# Nanobody replacements against ErpA

The target is the iron-sulfur cluster insertion protein ErpA from *Psychromonas ingrahamii*.

Target sequence: MTSEVQVEVAMPIYFSDSAANKVKGLIAEEENPNMKLRVYVTGGGCSGFSYGFTFAETANEDDTKIENAGVTLLVDPMSLQYLVGGTVDYTNGLEGSRFFVNNPNATATCGCGSSFSM

Starting nanobody, numbered sequentially along its chain: EVQLVESGGGLVKPGGSLRLSCAASGFKLSTYVMAWFRQAPGKEREFVSAIDPFGITLYADSVKGRFTISRDNAKNSLYLQMNSLRAEDTAVYYCARSSDGFYTDDEGSYGYWGQGTLVTVSS

This is the structural model for those sequences.
């Protein structure tokens, strides 16, 4: 029996190299090795729901944890049901720099880039 | 080191206004969920308001419509504008930063706290 939670058997959500490397840079900038990225779904936005991103230093017992490049992405159980099959990604191009969710199951994304409808 | 320092408390008459400030150092305030809590004498600390990195706000029902949370990212500061103050608003007000990243009214989600600033609403 492993001593760890069995989160690595199947990944319901993906954490891209681009996003993980961006967080790794922020960890170094703030000198905070415990920094983790949290993605969540909340009400509001132009489509009724939106993705949000924030940083955390601790995880809850029921969080889904996705690791990439030594960086942890956290998703709470409520938000996870809206994120399954999606990718947390980061863009740093001519259009601007941001974290975002690429979710093929979403039916719409508004112009603010953070909203979706289901 | 993470530090949060509140200011702007004082004595005010019912119906008056105050603006509380919280200066943050050791982290970028704009990337965390931030909150105000308050504790009246002899009572448990209670949630007042929170703001997430996108500027989405949450308010306790008792303060909705009277209080406004905001931040100034350039000054790395959090604010609470309190209008139409009542005697029941008398409390020590605390600035807090989330540790688990939940956008919530549960004080257990907040791991860093200021020392507080006293607000007294009395005629």
């Amino acid at each position: 029996m492993t001593s760890e939670v069995q989160v690595e058997v199947a990944m319901p959500i993906y954490f891209s190299d681009s996003a993980a490397n961006k967080v790794k840079g922020l960890i170094a900038e703030e000198e905070n090795p415990n920094m983790k990225l949290r993605v969540y779904v909340t009400g509001g936005g132009c489509s009724g729901f939106s993705y949000g991103f924030t940083f955390a230093e601790t995880a809850n017992e029921d969080d889904t944890k996705i690791e990439n490049a030594g960086v942890t992405l956290l998703v709470d159980p409520m938000s996870l049901q809206y994120l399954v099959g999606g990718t947390v990604d980061y863009t740093n191009g001519l259009e601007g720099s941001r974290f975002f969710v690429n979710n093929p199951n979403a039916t719409a994304t508004c112009g603010c880039g953070s909203s979706f409808s289901m | 080191e993470v530090q949060l320092v509140e200011s702007g408390g004082g004595l005010v008459k019912p119906g008056g206004s105050l603006r509380l400030s919280c200066a943050a150092s050791g982290f970028k305030l704009s990337t965390y969920v931030m909150a105000w809590f308050r504790q009246a004498p002899g009572k448990e600390r209670e949630f007042v308001s929170a703001i997430d990195p996108f500027g989405i706000t949450l308010y306790a029902d008792s303060v909705k419509g009277r209080f406004t949370i905001s931040r100034d990212n350039a000054k790395n500061s959090l604010y609470l504008q309190m209008n139409s103050l009542r005697a029941e608003d008398t409390a020590v007000y605390y600035c807090a930063r989330s540790s688990d990243g939940f956008y919530t009214d549960d004080e257990g989600s907040y791991g860093y706290w200021g020392q507080g600033t006293l607000v007294t609403v009395s005629s």

Every structure and binding outcome here comes from computational prediction rather than measurement.

## 1. Y32F and F102R

The binder's Tyr32, in CDR1, hydrogen-bonds to target Glu30 and rests on Phe55. Its Phe102, in CDR3, lies against target Arg38, Asn60 and Asp76. What do Y32F and F102R together do to the interaction?

They are predicted to tighten it, and this design becomes the current lead. Phe32 touches target Glu57, while Arg102 forms salt bridges with target Asp62 and Asp63 despite the nearby positive Arg38. Binder Asp100 also gains a hydrogen bond to target Asn60. The charge pairing plausibly helps, but neither replacement can be credited alone.

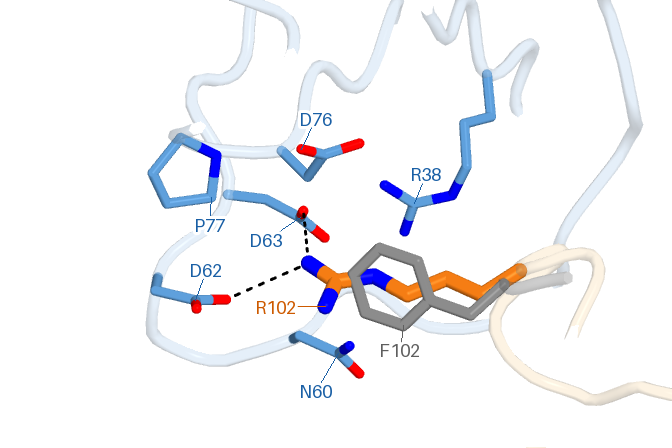
F102R, with the old side chain gray, the new one orange, and target residues including Arg38, Asp62 and Asp63 blue. Throughout, dashed lines are the polar contacts of just the one model drawn; the description keeps to bonds found in a majority of the models.

## 2. G101S

Gly101, in the binder's CDR3, only grazes target Arg38, Thr54, Phe55 and Ala56. How is binding affected by G101S?

Very negatively, in the prediction, so glycine stays. No reliable bound arrangement emerges, leaving no contacts to interpret. The loop may need glycine's small size or backbone freedom.

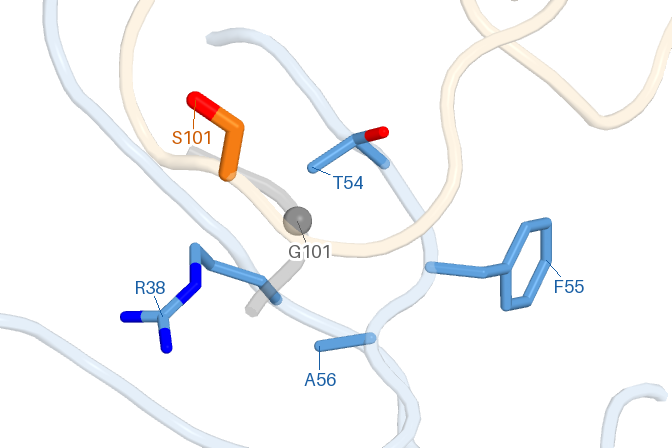
G101S beside target Arg38, Thr54, Phe55 and Ala56.

## 3. T31Y

In the current lead, Thr31 of CDR1 makes only faint contact with target Glu30 and Phe55. Does T31Y improve or worsen binding?

It improves predicted binding and is carried forward. Tyr31 lies against both residues, and its backbone hydrogen-bonds to target Thr54 and the backbone of Phe55. A longer side chain probably fills this surface better and steadies the pairing with the target's strand.

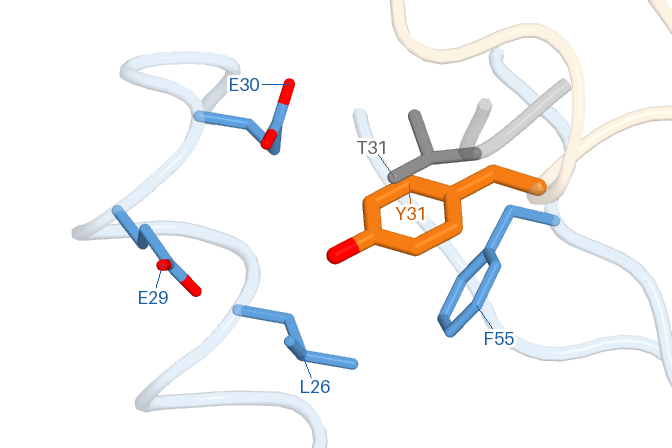
T31Y beside target Leu26, Glu29, Glu30 and Phe55.

## 4. D100F

The binder's Asp100, in CDR3, hydrogen-bonds to target Asn60 and, through its backbone, to Arg38. What outcome would you expect from D100F?

Complex formation is predicted to be disfavoured, and the current lead stands. Phe100 keeps the backbone bond and touches target Thr58, Ala59 and Asn60. However, the hydrogen bond to Asn60 disappears, as does one from binder Ser99 to target Thr58. The added packing apparently cannot repay those polar losses.

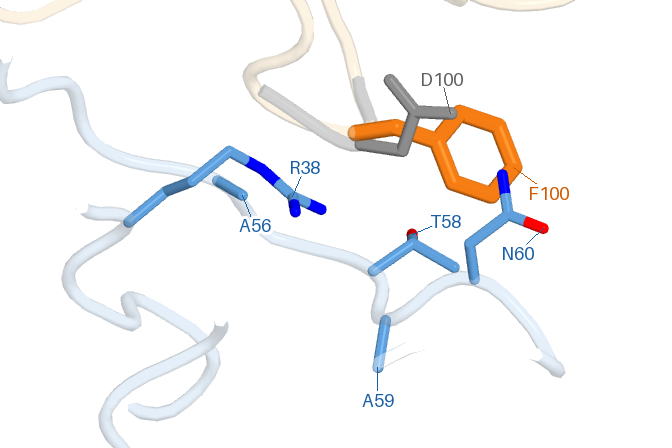
D100F beside target Arg38, Thr58, Ala59 and Asn60.

## 5. Y31R

The ring of binder Tyr31 rests on target Glu30 and Phe55. How would you rate Y31R?

Most likely neutral for predicted binding, so tyrosine remains. Arg31 preserves the backbone bonds and Phe55 contact, and forms salt bridges with Glu29 and Glu30 on the target's helix. These may simply compensate for losing the ring.

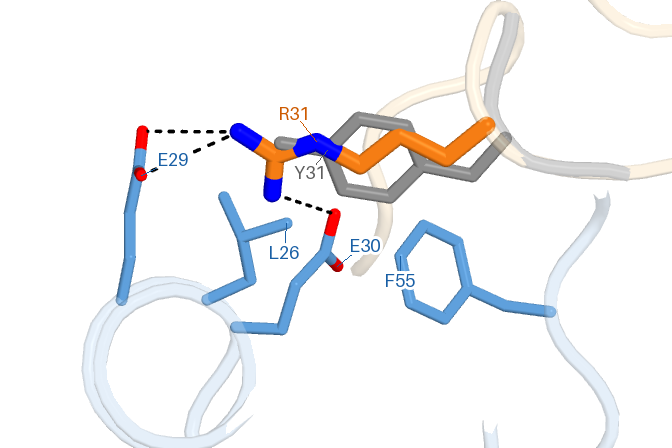
Y31R beside target Glu29, Glu30 and Phe55.

## 6. R102Y

Binder Arg102 touches target Arg38 and Asn60 and pairs with Asp62 and Asp63. What does R102Y do to the interaction?

Nothing notable: the modelled interaction holds, and arginine is retained. Tyr102 contacts target Arg38, Asn60 and Asp76 and hydrogen-bonds to Asn60 and Asp63. Hydrogen bonding without charge repulsion seems a fair exchange for the salt bridges.

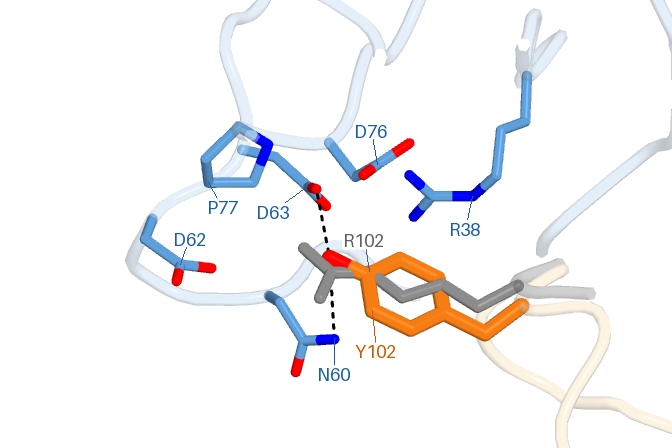
R102Y beside target Arg38, Asn60, Asp63 and Asp76.

## 7. S99Y

Ser99, in the binder's CDR3, pairs backbone to backbone with target Glu57 and Thr58 and makes a further hydrogen bond to Thr58. How does S99Y affect binding?

Negatively, by prediction, so serine stays. Tyr99 keeps the pairing and leans on both residues, but the further bond is lost, as is contact between binder Lys28 and target Glu30. The large ring may shift how the binder sits.

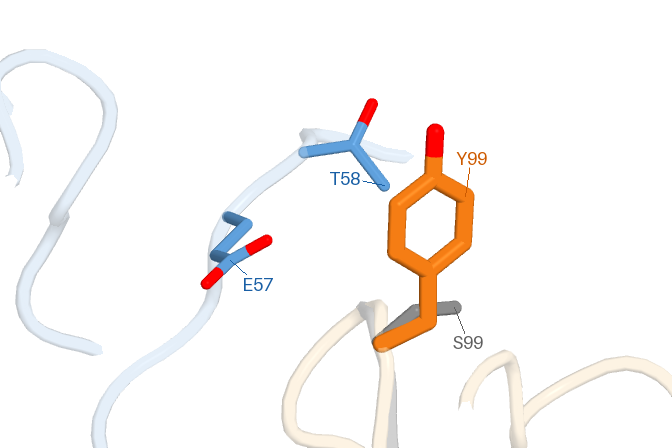
S99Y beside target Glu57 and Thr58.

## 8. D100Y

Binder Asp100 still hydrogen-bonds to target Asn60 and Arg38. Is binding better or worse with D100Y?

Predicted binding is worse, and the replacement is dropped. Tyr100 touches target Thr58, Ala59 and Asn60 but forfeits the same hydrogen bonds as Phe100 in round 4. Although binder Arg102 gains contacts with target Asn60 and Asp76, this loop appears to prefer a compact polar partner at position 100.

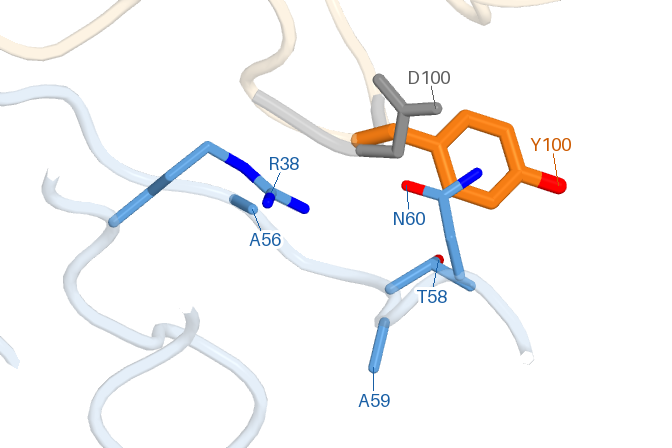
D100Y beside target Arg38, Thr58, Ala59 and Asn60.

## 9. D52T

The binder's Asp52, in CDR2, hydrogen-bonds to target Tyr40. What would you predict for D52T?

Complex formation is predicted to be essentially unaffected, and the current lead is unchanged. Thr52 only brushes Tyr40, suggesting that the hydrogen bond contributes little overall.

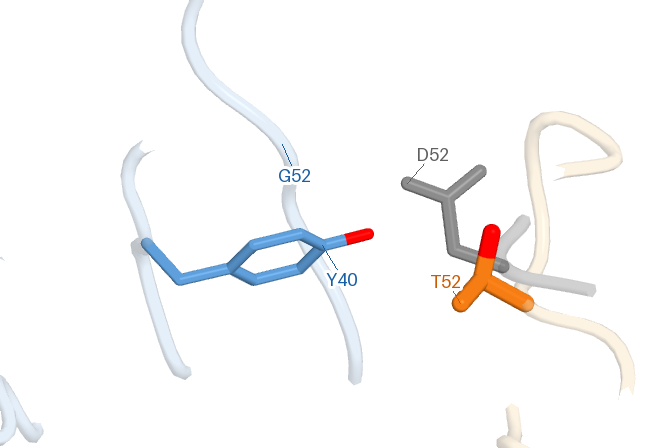
D52T beside target Tyr40 and Gly52.

## 10. Y112T

Tyr112, in the binder's CDR3, hydrogen-bonds to target Glu57. How does Y112T rate?

Most likely neutral for computed binding, and it is not adopted. Thr112 has no persistent contact with the target, so the tyrosine's bond seems dispensable.

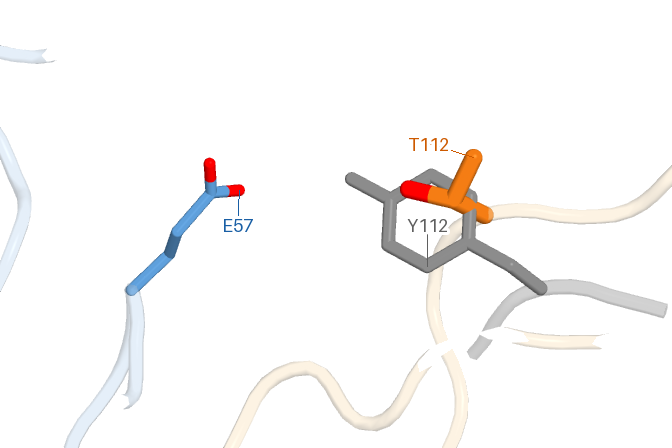
Y112T beside target Glu57.

## 11. F32L

In the current lead, Phe32 of CDR1 sits against target Phe55. What does F32L do to the interaction?

It loosens the modelled interaction, so phenylalanine stays. Leu32 still touches Phe55, and the contacts alone do not explain the decline. A flat aromatic ring may fit better than a branched chain.

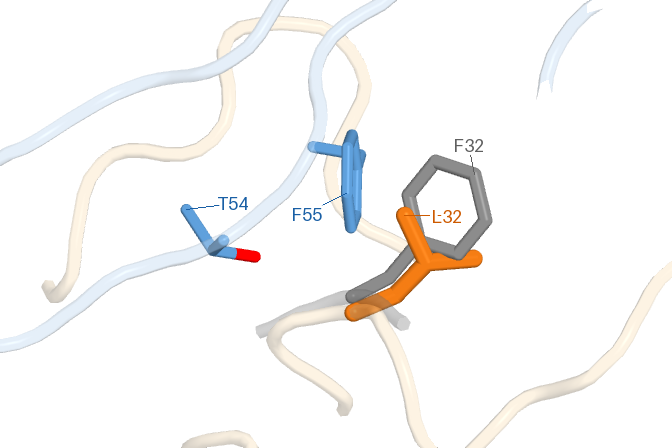
F32L beside target Thr54 and Phe55.

## 12. S99I and Y112E

Binder Ser99 hydrogen-bonds to target Glu57 and Thr58, and binder Tyr112 to Glu57. How is binding affected by S99I with Y112E?

Hardly at all, according to the prediction, and neither is kept. Ile99 retains the backbone pairing and trades the extra Thr58 bond for packing, while Glu112 puts a negative charge near target Glu57. Both may be tolerated, or their effects may cancel.

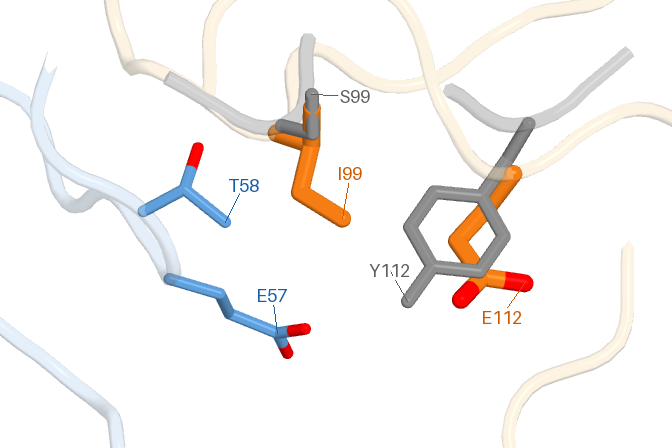
S99I and Y112E beside target Glu57 and Thr58.

## 13. G101Y

Binder Gly101 lightly contacts target Arg38, Thr54, Phe55 and Ala56. Does G101Y improve or worsen binding?

It greatly worsens predicted binding, and glycine remains. As in round 2, the binder cannot be placed with confidence. Crowding or a distorted loop is plausible, but there are no contacts to confirm either.

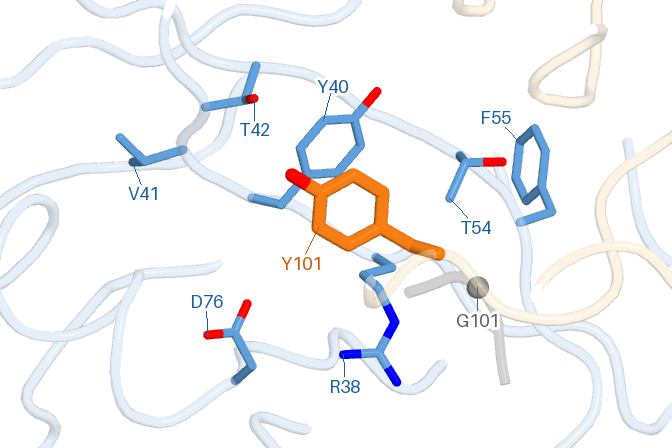
G101Y beside target Arg38, Tyr40, Thr54 and Phe55.

## 14. F54Q

Phe54, in the binder's CDR2, rests against target Phe53. What outcome do you expect from F54Q?

Complex formation is predicted to be strongly favoured, making this the current lead. Gln54 hydrogen-bonds to target Tyr40 and the backbone of Phe53, and touches target Gly52 and Phe116. Its amide probably satisfies polar groups along these strands that a phenyl ring cannot.

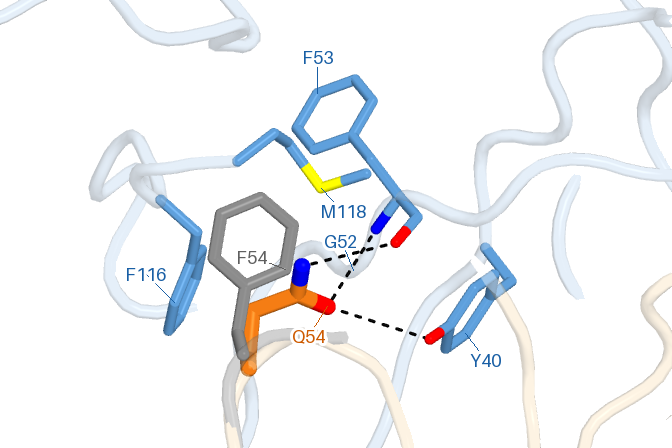
F54Q beside target Tyr40, Gly52, Phe53 and Phe116.

## 15. P53Y

The binder's Pro53, in CDR2, sits on target Thr54. How would you rate P53Y?

Most likely very harmful to predicted binding, so proline stays. Tyr53 reaches target Phe53, Thr54, Phe55 and Phe99, but binder Gln54 loses its contact with target Gly52 and its bond to the Phe53 backbone. Added bulk or lost rigidity may displace the glutamine.

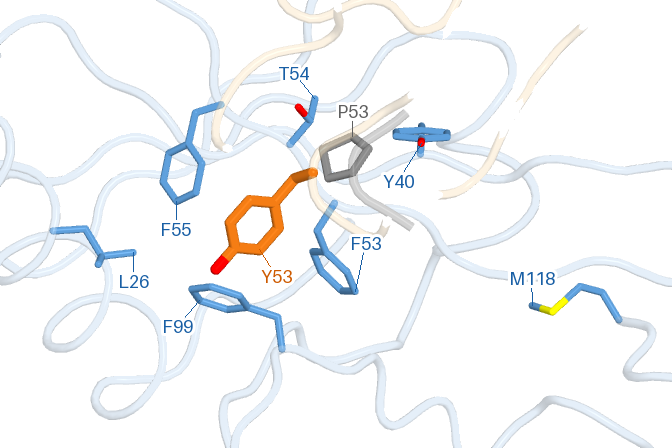
P53Y beside target Phe53, Thr54, Phe55 and Phe99.

## 16. G101N

Binder Gly101 skims target Arg38 and the strand from Thr54 to Ala56. What does G101N do to the interaction?

It is predicted to loosen it sharply and is not kept. Asn101 presses against target Tyr40 and Thr54, and binder Lys28 and Asp100 gain salt bridges to target Glu30 and Arg38, respectively. Yet binder Ser99 loses its backbone pairing with target Glu57 and Thr58, and binder Asp52 stops packing against Tyr40. Taken with serine and tyrosine, this suggests that a side chain here pushes CDR3 out of position.

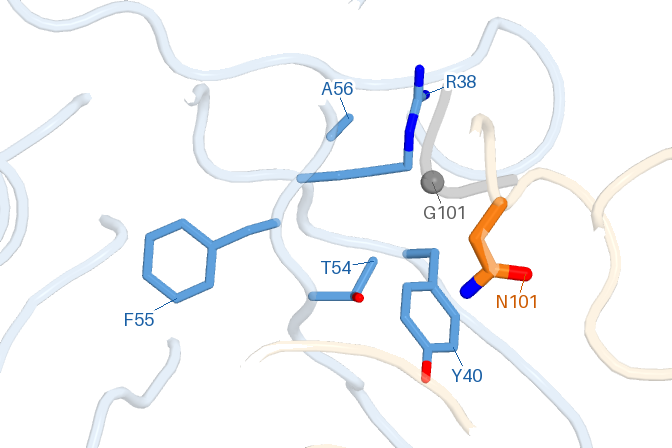
G101N beside target Arg38, Tyr40 and Thr54.

## What ErpA wants from a binder

The best design comes from round 14 and carries T31Y, Y32F, F54Q and F102R. Its modelled interface is confident, and its predicted binding is far better than the starting nanobody's.

Final sequence: EVQLVESGGGLVKPGGSLRLSCAASGFKLSYFVMAWFRQAPGKEREFVSAIDPQGITLYADSVKGRFTISRDNAKNSLYLQMNSLRAEDTAVYYCARSSDGRYTDDEGSYGYWGQGTLVTVSS

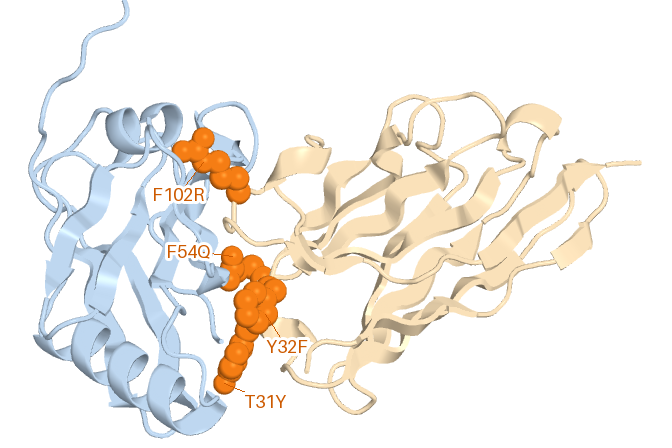
The final complex, with the target pale blue, the binder pale orange, and side chains that differ from the start as orange spheres.

Along the target's strand from Gly52 to Phe55, the predictions favour a long side chain such as tyrosine or arginine at binder position 31, phenylalanine over leucine at 32, proline at 53 and a hydrogen-bonding glutamine at 54.

Against the target's loop from Glu57 to Asp63, they favour backbone pairing through binder position 99, aspartate at 100, glycine at 101, and arginine or tyrosine at 102 to engage the acidic residues. Binder positions 52 and 112 appear more forgiving.

The predictions disfavour aromatic rings at binder positions 53, 99 and 100, and every side chain tried at 101. Extra contact is expected to be a poor trade when it disturbs the hydrogen bonds of neighbouring residues.